# Fitting a nanobody to a radical SAM protein

A glutamate sits partway along a helix of the target, a radical SAM core domain-containing protein, with a valine beside it and a leucine one turn away. The nanobody (VHH) variants below were modelled against this protein.

Target sequence, possibly a single domain: MSSIIYGPVPSWRLGRSLGVDLLTGDGKTCSFDCIYCQLGRTARRLAVRAEFVPLSALARELEGARNVPADYVTFSGMGEPTLASNLGDALRLAREVLGLPTAVLTNSSLMAREDVRRELAYADVVVAKLDAPDEQLFRRINQALPSFSLTEIVESIELFRTAYTGKLALQIMFVEANRDAARSMAAIAGKLSPDEVQINTPLRPCPVRPLTTDEIAAIREEFRMLPNVVTVYDAVRPEVVAIDVLETRRRRPET

Starting nanobody: QVQLVESGGGLVQAGGSLRLSCVVSGSISSKNIMGWYRQAPGKQRELVAAITSSGLTDYVDSVKGRFTISKDNAKKTVYLQMNSLKPEDTADYFCNLKSFSYPRYEVWGQGTQVTVSS

Here is the predicted structure of the unmutated complex.
Amino acid sequence: MSSIIYGPVPSWRLGRSLGVDLLTGDGKTCSFDCIYCQLGRTARRLAVRAEFVPLSALARELEGARNVPADYVTFSGMGEPTLASNLGDALRLAREVLGLPTAVLTNSSLMAREDVRRELAYADVVVAKLDAPDEQLFRRINQALPSFSLTEIVESIELFRTAYTGKLALQIMFVEANRDAARSMAAIAGKLSPDEVQINTPLRPCPVRPLTTDEIAAIREEFRMLPNVVTVYDAVRPEVVAIDVLETRRRRPET
Amino acid sequence: QVQLVESGGGLVQAGGSLRLSCVVSGSISSKNIMGWYRQAPGKQRELVAAITSSGLTDYVDSVKGRFTISKDNAKKTVYLQMNSLKPEDTADYFCNLKSFSYPRYEVWGQGTQVTVSS
Repeated sequence: MSSIIYGPVPSWRLGRSLGVDLLTGDGKTCSFDCIYCQLGRTARRLAVRAEFVPLSALARELEGARNVPADYVTFSGMGEPTLASNLGDALRLAREVLGLPTAVLTNSSLMAREDVRRELAYADVVVAKLDAPDEQLFRRINQALPSFSLTEIVESIELFRTAYTGKLALQIMFVEANRDAARSMAAIAGKLSPDEVQINTPLRPCPVRPLTTDEIAAIREEFRMLPNVVTVYDAVRPEVVAIDVLETRRRRPET
Repeated sequence: QVQLVESGGGLVQAGGSLRLSCVVSGSISSKNIMGWYRQAPGKQRELVAAITSSGLTDYVDSVKGRFTISKDNAKKTVYLQMNSLKPEDTADYFCNLKSFSYPRYEVWGQGTQVTVSS
């Protein structure tokens, strides 16, 4: 049986990140099929929530991880965590058992759902991804099903921002396909008023090339009017010792 | 210049209903969130309900199932239908508009008093 917990992994914004994968299975379970995903093609494309792992199994693994040195418990793994219908309960359980702050990395696709926004609000940090300024790029980059609307996703992040008291970070994955959209993305980021904008490019092996430091620097310049902007090239990565190397590599291939 | 004018407040017995209206004057962006906030004496202002341009809504837990936020775009009006009112709903109610243009800005109405007697 695959583990639910993996890592810790070095996170360029979350320090030593102990991963929780609520979707554990063969292949990626996601609402998108992003062209840049290091996990490859989506094996199970879902738009509705379900329970994939029971909370009792998570509780047992969390007990075994009480002494693992970590800065955050991060909900991510082999797909989109908001597809897990027990995400909110899992967030509270992880904080209770480990006494660590929690984070969720989400592609934002299900944030139009009230129950998802309510459950995300239990996290100390929500990293919401948004990679496109218009529907054409959204379809191209994120390979989203027709039922997903970029307009609705952006408005759902705004609605979440209004009520959420934790740290909201907006992460944007820049690749060749969207590098010329930096000014438009900066305008959207300004409207969303996140606590932090995280400019990313895929540094681990994946189907698209990473943008260079110079290309990312040019992109960052378009965000100069925003108060808190970081790039993947700025970050310091802490040293970590994974509790299970194979299970960690399943979620973070080829380091 | 954008202005928000609330109406519909007043005195009502517990279990009763009121409908608050907020009329928007001036030119506003198509991408906004409008909402109702309330403030009881000695307390902080709190969000009651919000609605986005696409119609997504949120409510504070204490009003779910009792209050409904809606808009009429043709009349540039946002409503708060308040059913099954309780004494703890007594507050000044304020309409709010948040525009998502950069830099972000926000407009408040003058408020309308709602008093729920037991």

That glutamate is Glu155, numbering sequentially along each chain rather than by an antibody scheme. Nothing here was measured: the structures were computed, and every binding outcome was inferred from them. A script made each variant from the best design so far, called the parent.

## K31S and F100L

The starting nanobody could not be placed reliably on the target, so Lys31 in CDR1 and Phe100 in CDR3 had no assignable contacts. With serine and leucine in their places, predicted binding was stronger, and this variant became the parent.

Ser31 hydrogen-bonded to the target's Glu155. Leu100 lay against Glu155 and Glu158, its backbone bonding to Lys191. Either substitution could have helped settle the complex.

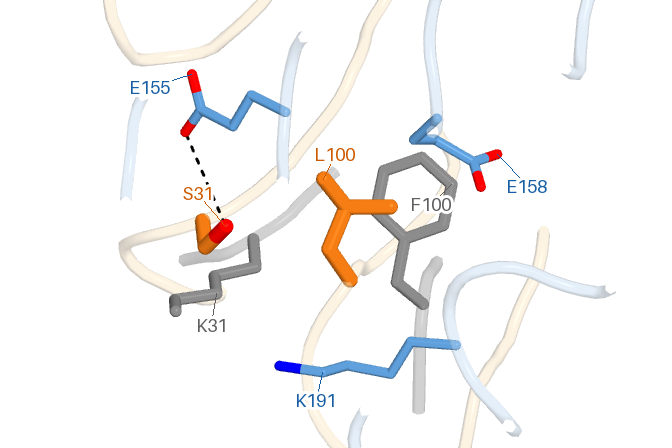
K31S and F100L near Glu155, Glu158 and Lys191, with old side chains gray, new ones orange and target residues blue. The close-ups each come from a single predicted structure, whose polar contacts are dashed; the text follows the consensus of the predictions, so the two can differ.

## Y102M

Tyr102 in CDR3 rested on the target's Ala187. Changing it to methionine left predicted affinity about level, and the parent stayed. Met102 only grazed target Lys191, suggesting that the ring's contact had contributed little.

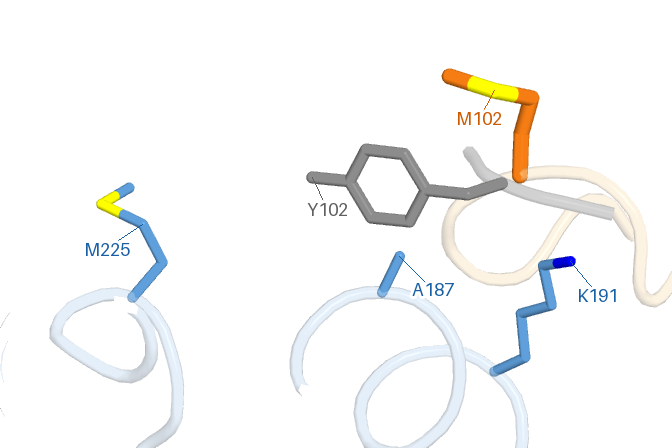
Y102M with target Ala187, Lys191 and Met225.

## S31K and S101P

Ser31, bonded to target Glu155, reverted to lysine, while Ser101, which brushed target Lys191, became proline. Predicted binding was far weaker, and the pair was discarded.

The nanobody again lacked a dependable placement. Lysine may be too long for this spot despite its complementary charge, or proline may have distorted CDR3.

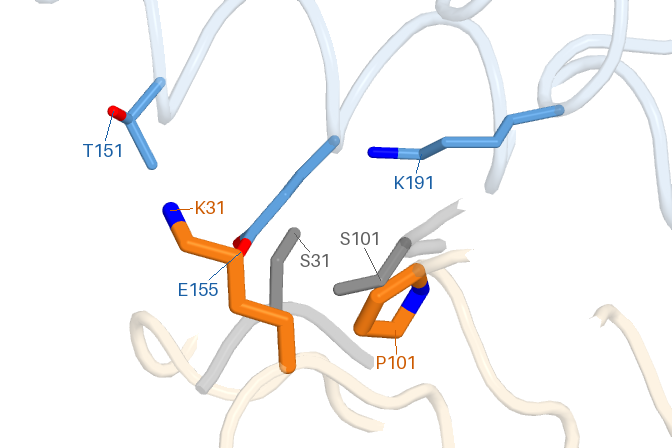
S31K and S101P with target Thr151, Glu155 and Lys191.

## R104F

Arg104 in CDR3 leaned on the target's Lys191 and hydrogen-bonded to its backbone and to Ser193. When phenylalanine replaced it, predicted affinity rose sharply, giving a new parent.

Phe104 nestled against target Ala187, Ile188 and Lys191, whose hydrocarbon surfaces probably suit a ring better than a positive charge. Elsewhere, the binder's Lys98 gained a salt bridge to Glu158 and a hydrogen bond to Lys191's backbone. Leu100 lost its backbone bond, and a like-charge encounter between binder Lys64 and target Arg118 disappeared.

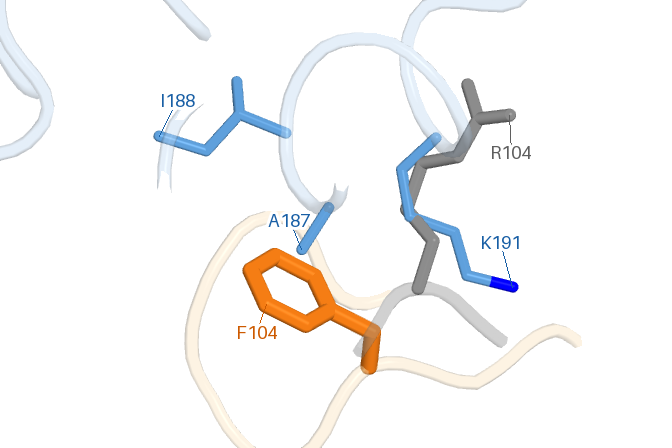
R104F with target Ala187, Ile188 and Lys191, the old binder overlaid on the new pose.

## S53V

Valine replaced Ser53, a CDR2 residue hydrogen-bonded to target Glu155. Predicted affinity fell steeply, so serine stayed.

Val53 hardly reached the glutamate, and Ser31 lost its bond to it too. A carboxylate shielded from water needs hydrogen-bond donors, and removing them likely explained the cost.

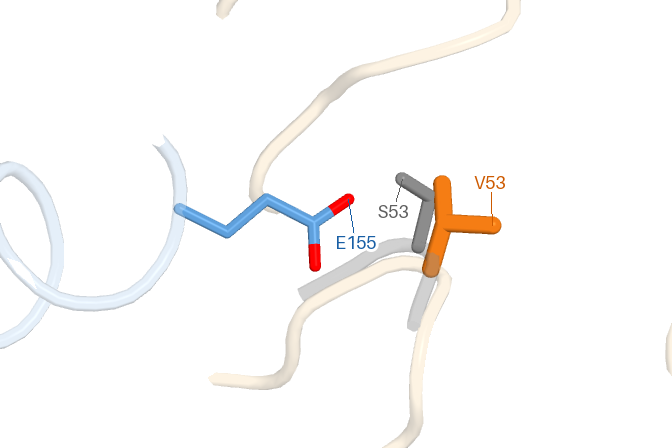
S53V beside target Glu155.

## I33V and A50L

Ile33 in CDR1, touching target Glu158 and Leu159, shrank to valine. Ala50 in CDR2, just within reach of Leu159, grew to leucine. Predicted binding was stronger, and both were carried forward.

Val33 kept the Glu158 contact, while Leu50 covered Leu159 and Thr162. The binder's Ser54, Leu56 and Leu100 gained packing against Glu152, Leu159 and Val154, respectively. Trimming one side chain may have made room for the other, though neither was tested alone.

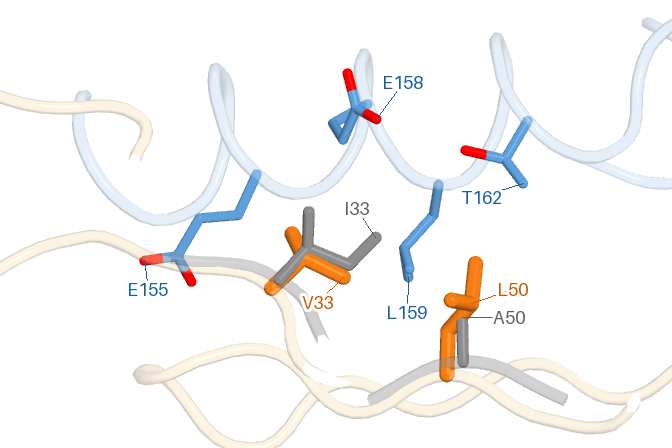
I33V and A50L with target Glu155, Glu158, Leu159 and Thr162.

## S54F

Ser54 in CDR2 touched target Glu152 and bonded to Glu155 through both backbone and side chain. Phenylalanine here weakened predicted binding and was not kept.

The ring spread across target Ser149, Thr151 and Glu152, and Ser53 added a backbone bond to Glu155. These gains apparently could not repay the loss of the hydroxyl's bond.

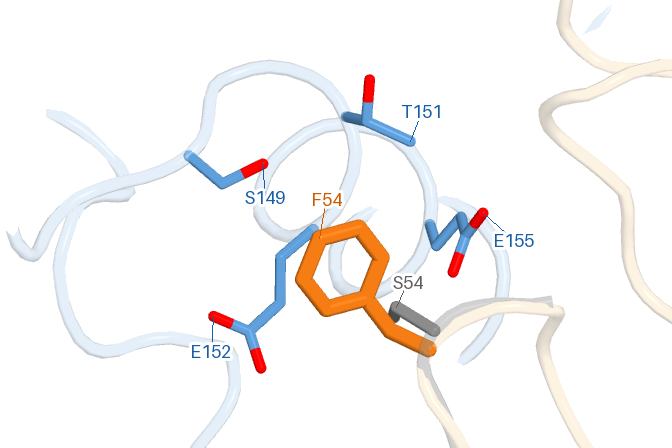
S54F with target Ser149, Thr151, Glu152 and Glu155.

## F104L

Phe104, seated on target Ala187, Ile188 and Lys191, became leucine. Predicted affinity fell, leaving the parent in place. Leu104 retained Ala187 and Lys191 but missed Ile188, suggesting that size and shape mattered alongside hydrophobicity.

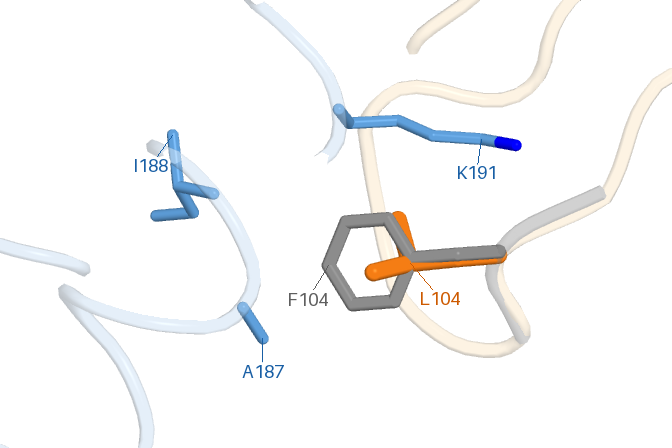
F104L with target Ala187, Ile188 and Lys191.

## S31T and F104H

Threonine replaced Ser31, a partner of target Glu155, and histidine replaced Phe104 on the Ala187 patch. The variant had weaker predicted binding and was set aside.

Thr31 still touched Glu155 but bonded to target Thr151 instead, and the binder's Thr57 lost its backbone bond to Arg117. His104 reached the same residues as phenylalanine, with a more polar ring. Either substitution might have outweighed the new backbone bonds from binder Asn32 and Ser53 to Glu155.

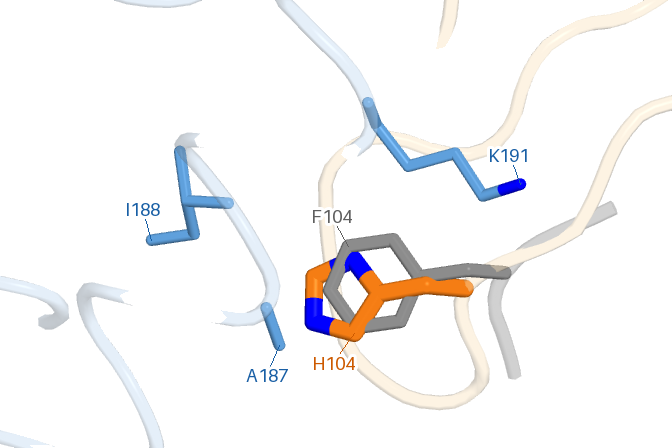
F104H with target Ala187, Ile188 and Lys191.

## K98N and E106D

In CDR3, Lys98, salt-bridged to target Glu158 and bonded to Lys191's backbone, became asparagine. Glu106, at the fringe of Lys191, became aspartate. Predicted affinity dropped, and neither was retained.

Asn98 hydrogen-bonded to Glu158 and Lys191, Asp106 remained peripheral, and Phe104 slipped off target Ile188. The missing salt bridge was a plausible cause, although this pair did not isolate it.

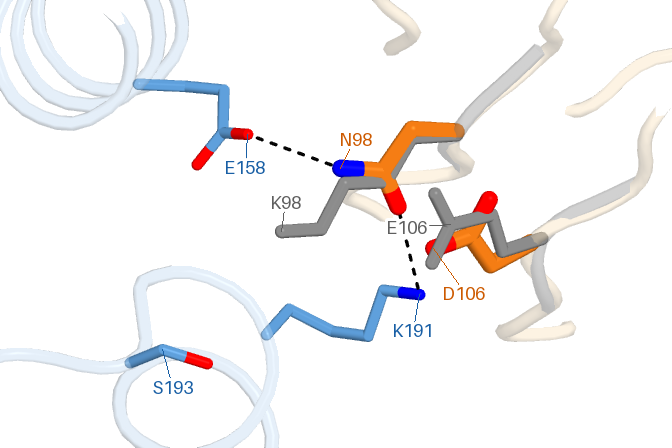
K98N and E106D with target Glu158, Lys191 and Ser193.

## S99G and L100F

Ser99, which skimmed target Lys191, became glycine. Leu100, lying across target Val154, Glu155, Glu158 and Lys191, returned to phenylalanine. Predicted binding was essentially unchanged, so the parent stood.

Gly99 stayed marginal, and Phe100 traded Glu155 for Leu192. Binder Asn32 and Val33 gained contact with Glu155, while Thr57 lost its bond to Arg117. This tolerance of phenylalanine hinted that K31S had mattered more in the first variant, though the surrounding sequence now differed.

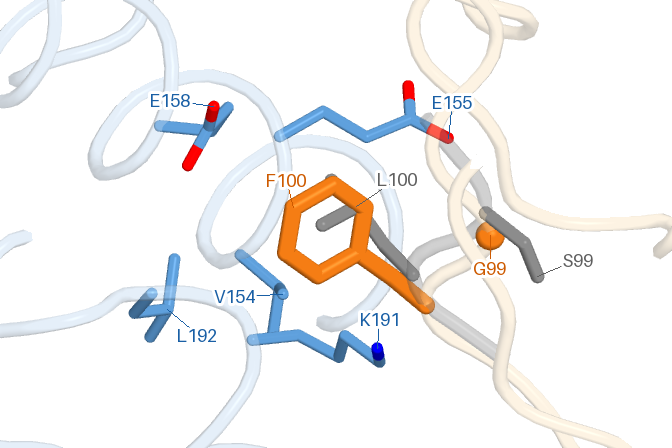
S99G and L100F with target Val154, Glu155, Glu158, Lys191 and Leu192.

## S99A

Ser99, with its glancing contact to target Lys191, next became alanine. Predicted affinity held about steady, and serine was retained. Ala99 was similarly remote, so the hydroxyl seemed dispensable, as did the packing that binder Lys98 lost against Lys191.

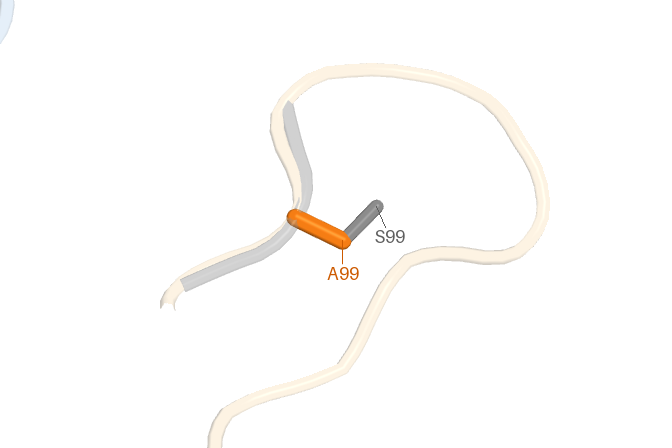
S99A, with no target residue near enough to draw.

## L56I and F104R

Leu56 in CDR2, spanning target Ala112, Glu152, Ser156 and Leu159, became isoleucine, and Phe104 on the Ala187 patch reverted to arginine. Predicted binding was much weaker, and the parent remained.

Ile56 lost Ser156, while Arg104 gave up Ala187 and Ile188. Binder Lys64 again approached target Arg118. Given the earlier result for R104F alone, arginine probably caused much of the decline, leaving isoleucine's share uncertain.

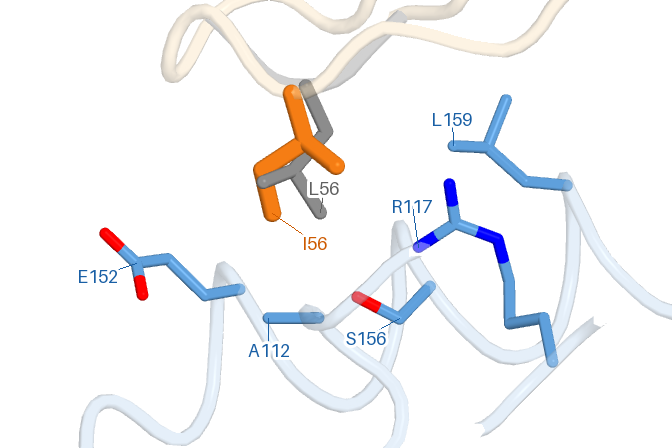
L56I with target Ala112, Arg117, Glu152, Ser156 and Leu159.

## S53F and S54N

Ser53 and Ser54, both bonded to target Glu155, became phenylalanine and asparagine. Predicted affinity fell a long way, and the variant was dropped.

No reliable complex emerged, so contacts could not explain the result. The earlier single substitutions suggested that disrupting the small donors around Glu155 was responsible.

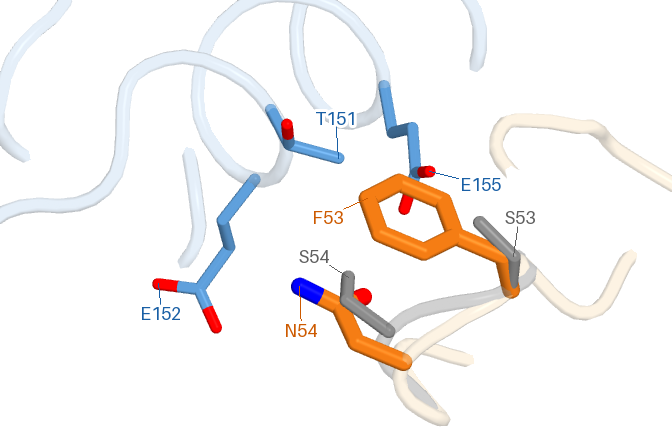
S53F and S54N overlaid on the parent's pose, with target Thr151, Glu152 and Glu155.

## The final design: K31S, I33V, A50L, F100L and R104F

The best design was the parent established by I33V and A50L. It had a confidently modelled interface and far stronger predicted binding than the start.

Final nanobody: QVQLVESGGGLVQAGGSLRLSCVVSGSISSSNVMGWYRQAPGKQRELVALITSSGLTDYVDSVKGRFTISKDNAKKTVYLQMNSLKPEDTADYFCNLKSLSYPFYEVWGQGTQVTVSS

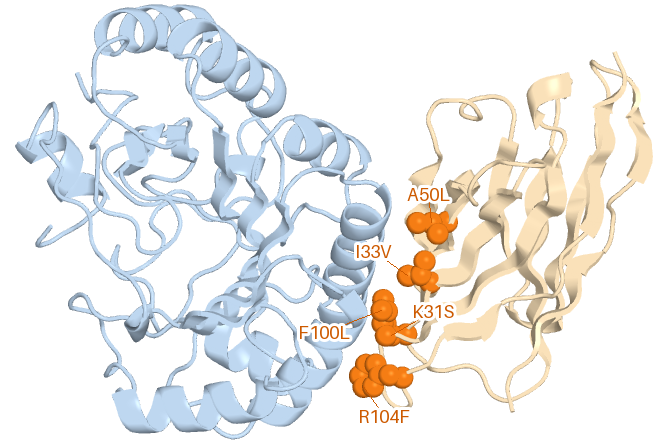
The final complex, with the target pale blue, the binder pale orange and side chains that differ from the start as orange spheres.

## What this target wants

The predictions favor small hydroxyl side chains around the target's Glu155, supplied by binder Ser31, Thr52, Ser53 and Ser54. Beside them, they favor aliphatic packing, with Leu50 and Leu56 over target Leu159 and Val33 against Glu158.

In CDR3, they favor a nonpolar aromatic ring at 104 against target Ala187, Ile188 and Lys191, and probably a positive charge at 98 facing Glu158. Position 100 appears to accept leucine or phenylalanine, while 99 and 102 tolerated the substitutions tried. The final model also paired binder Asp58 with Arg117 and binder Lys64 with Glu114, though neither position was varied.

For predicted affinity, the things to avoid are bulky or nonpolar replacements for the serines at 53 and 54, arginine or leucine at 104, and, less certainly, lysine at 31.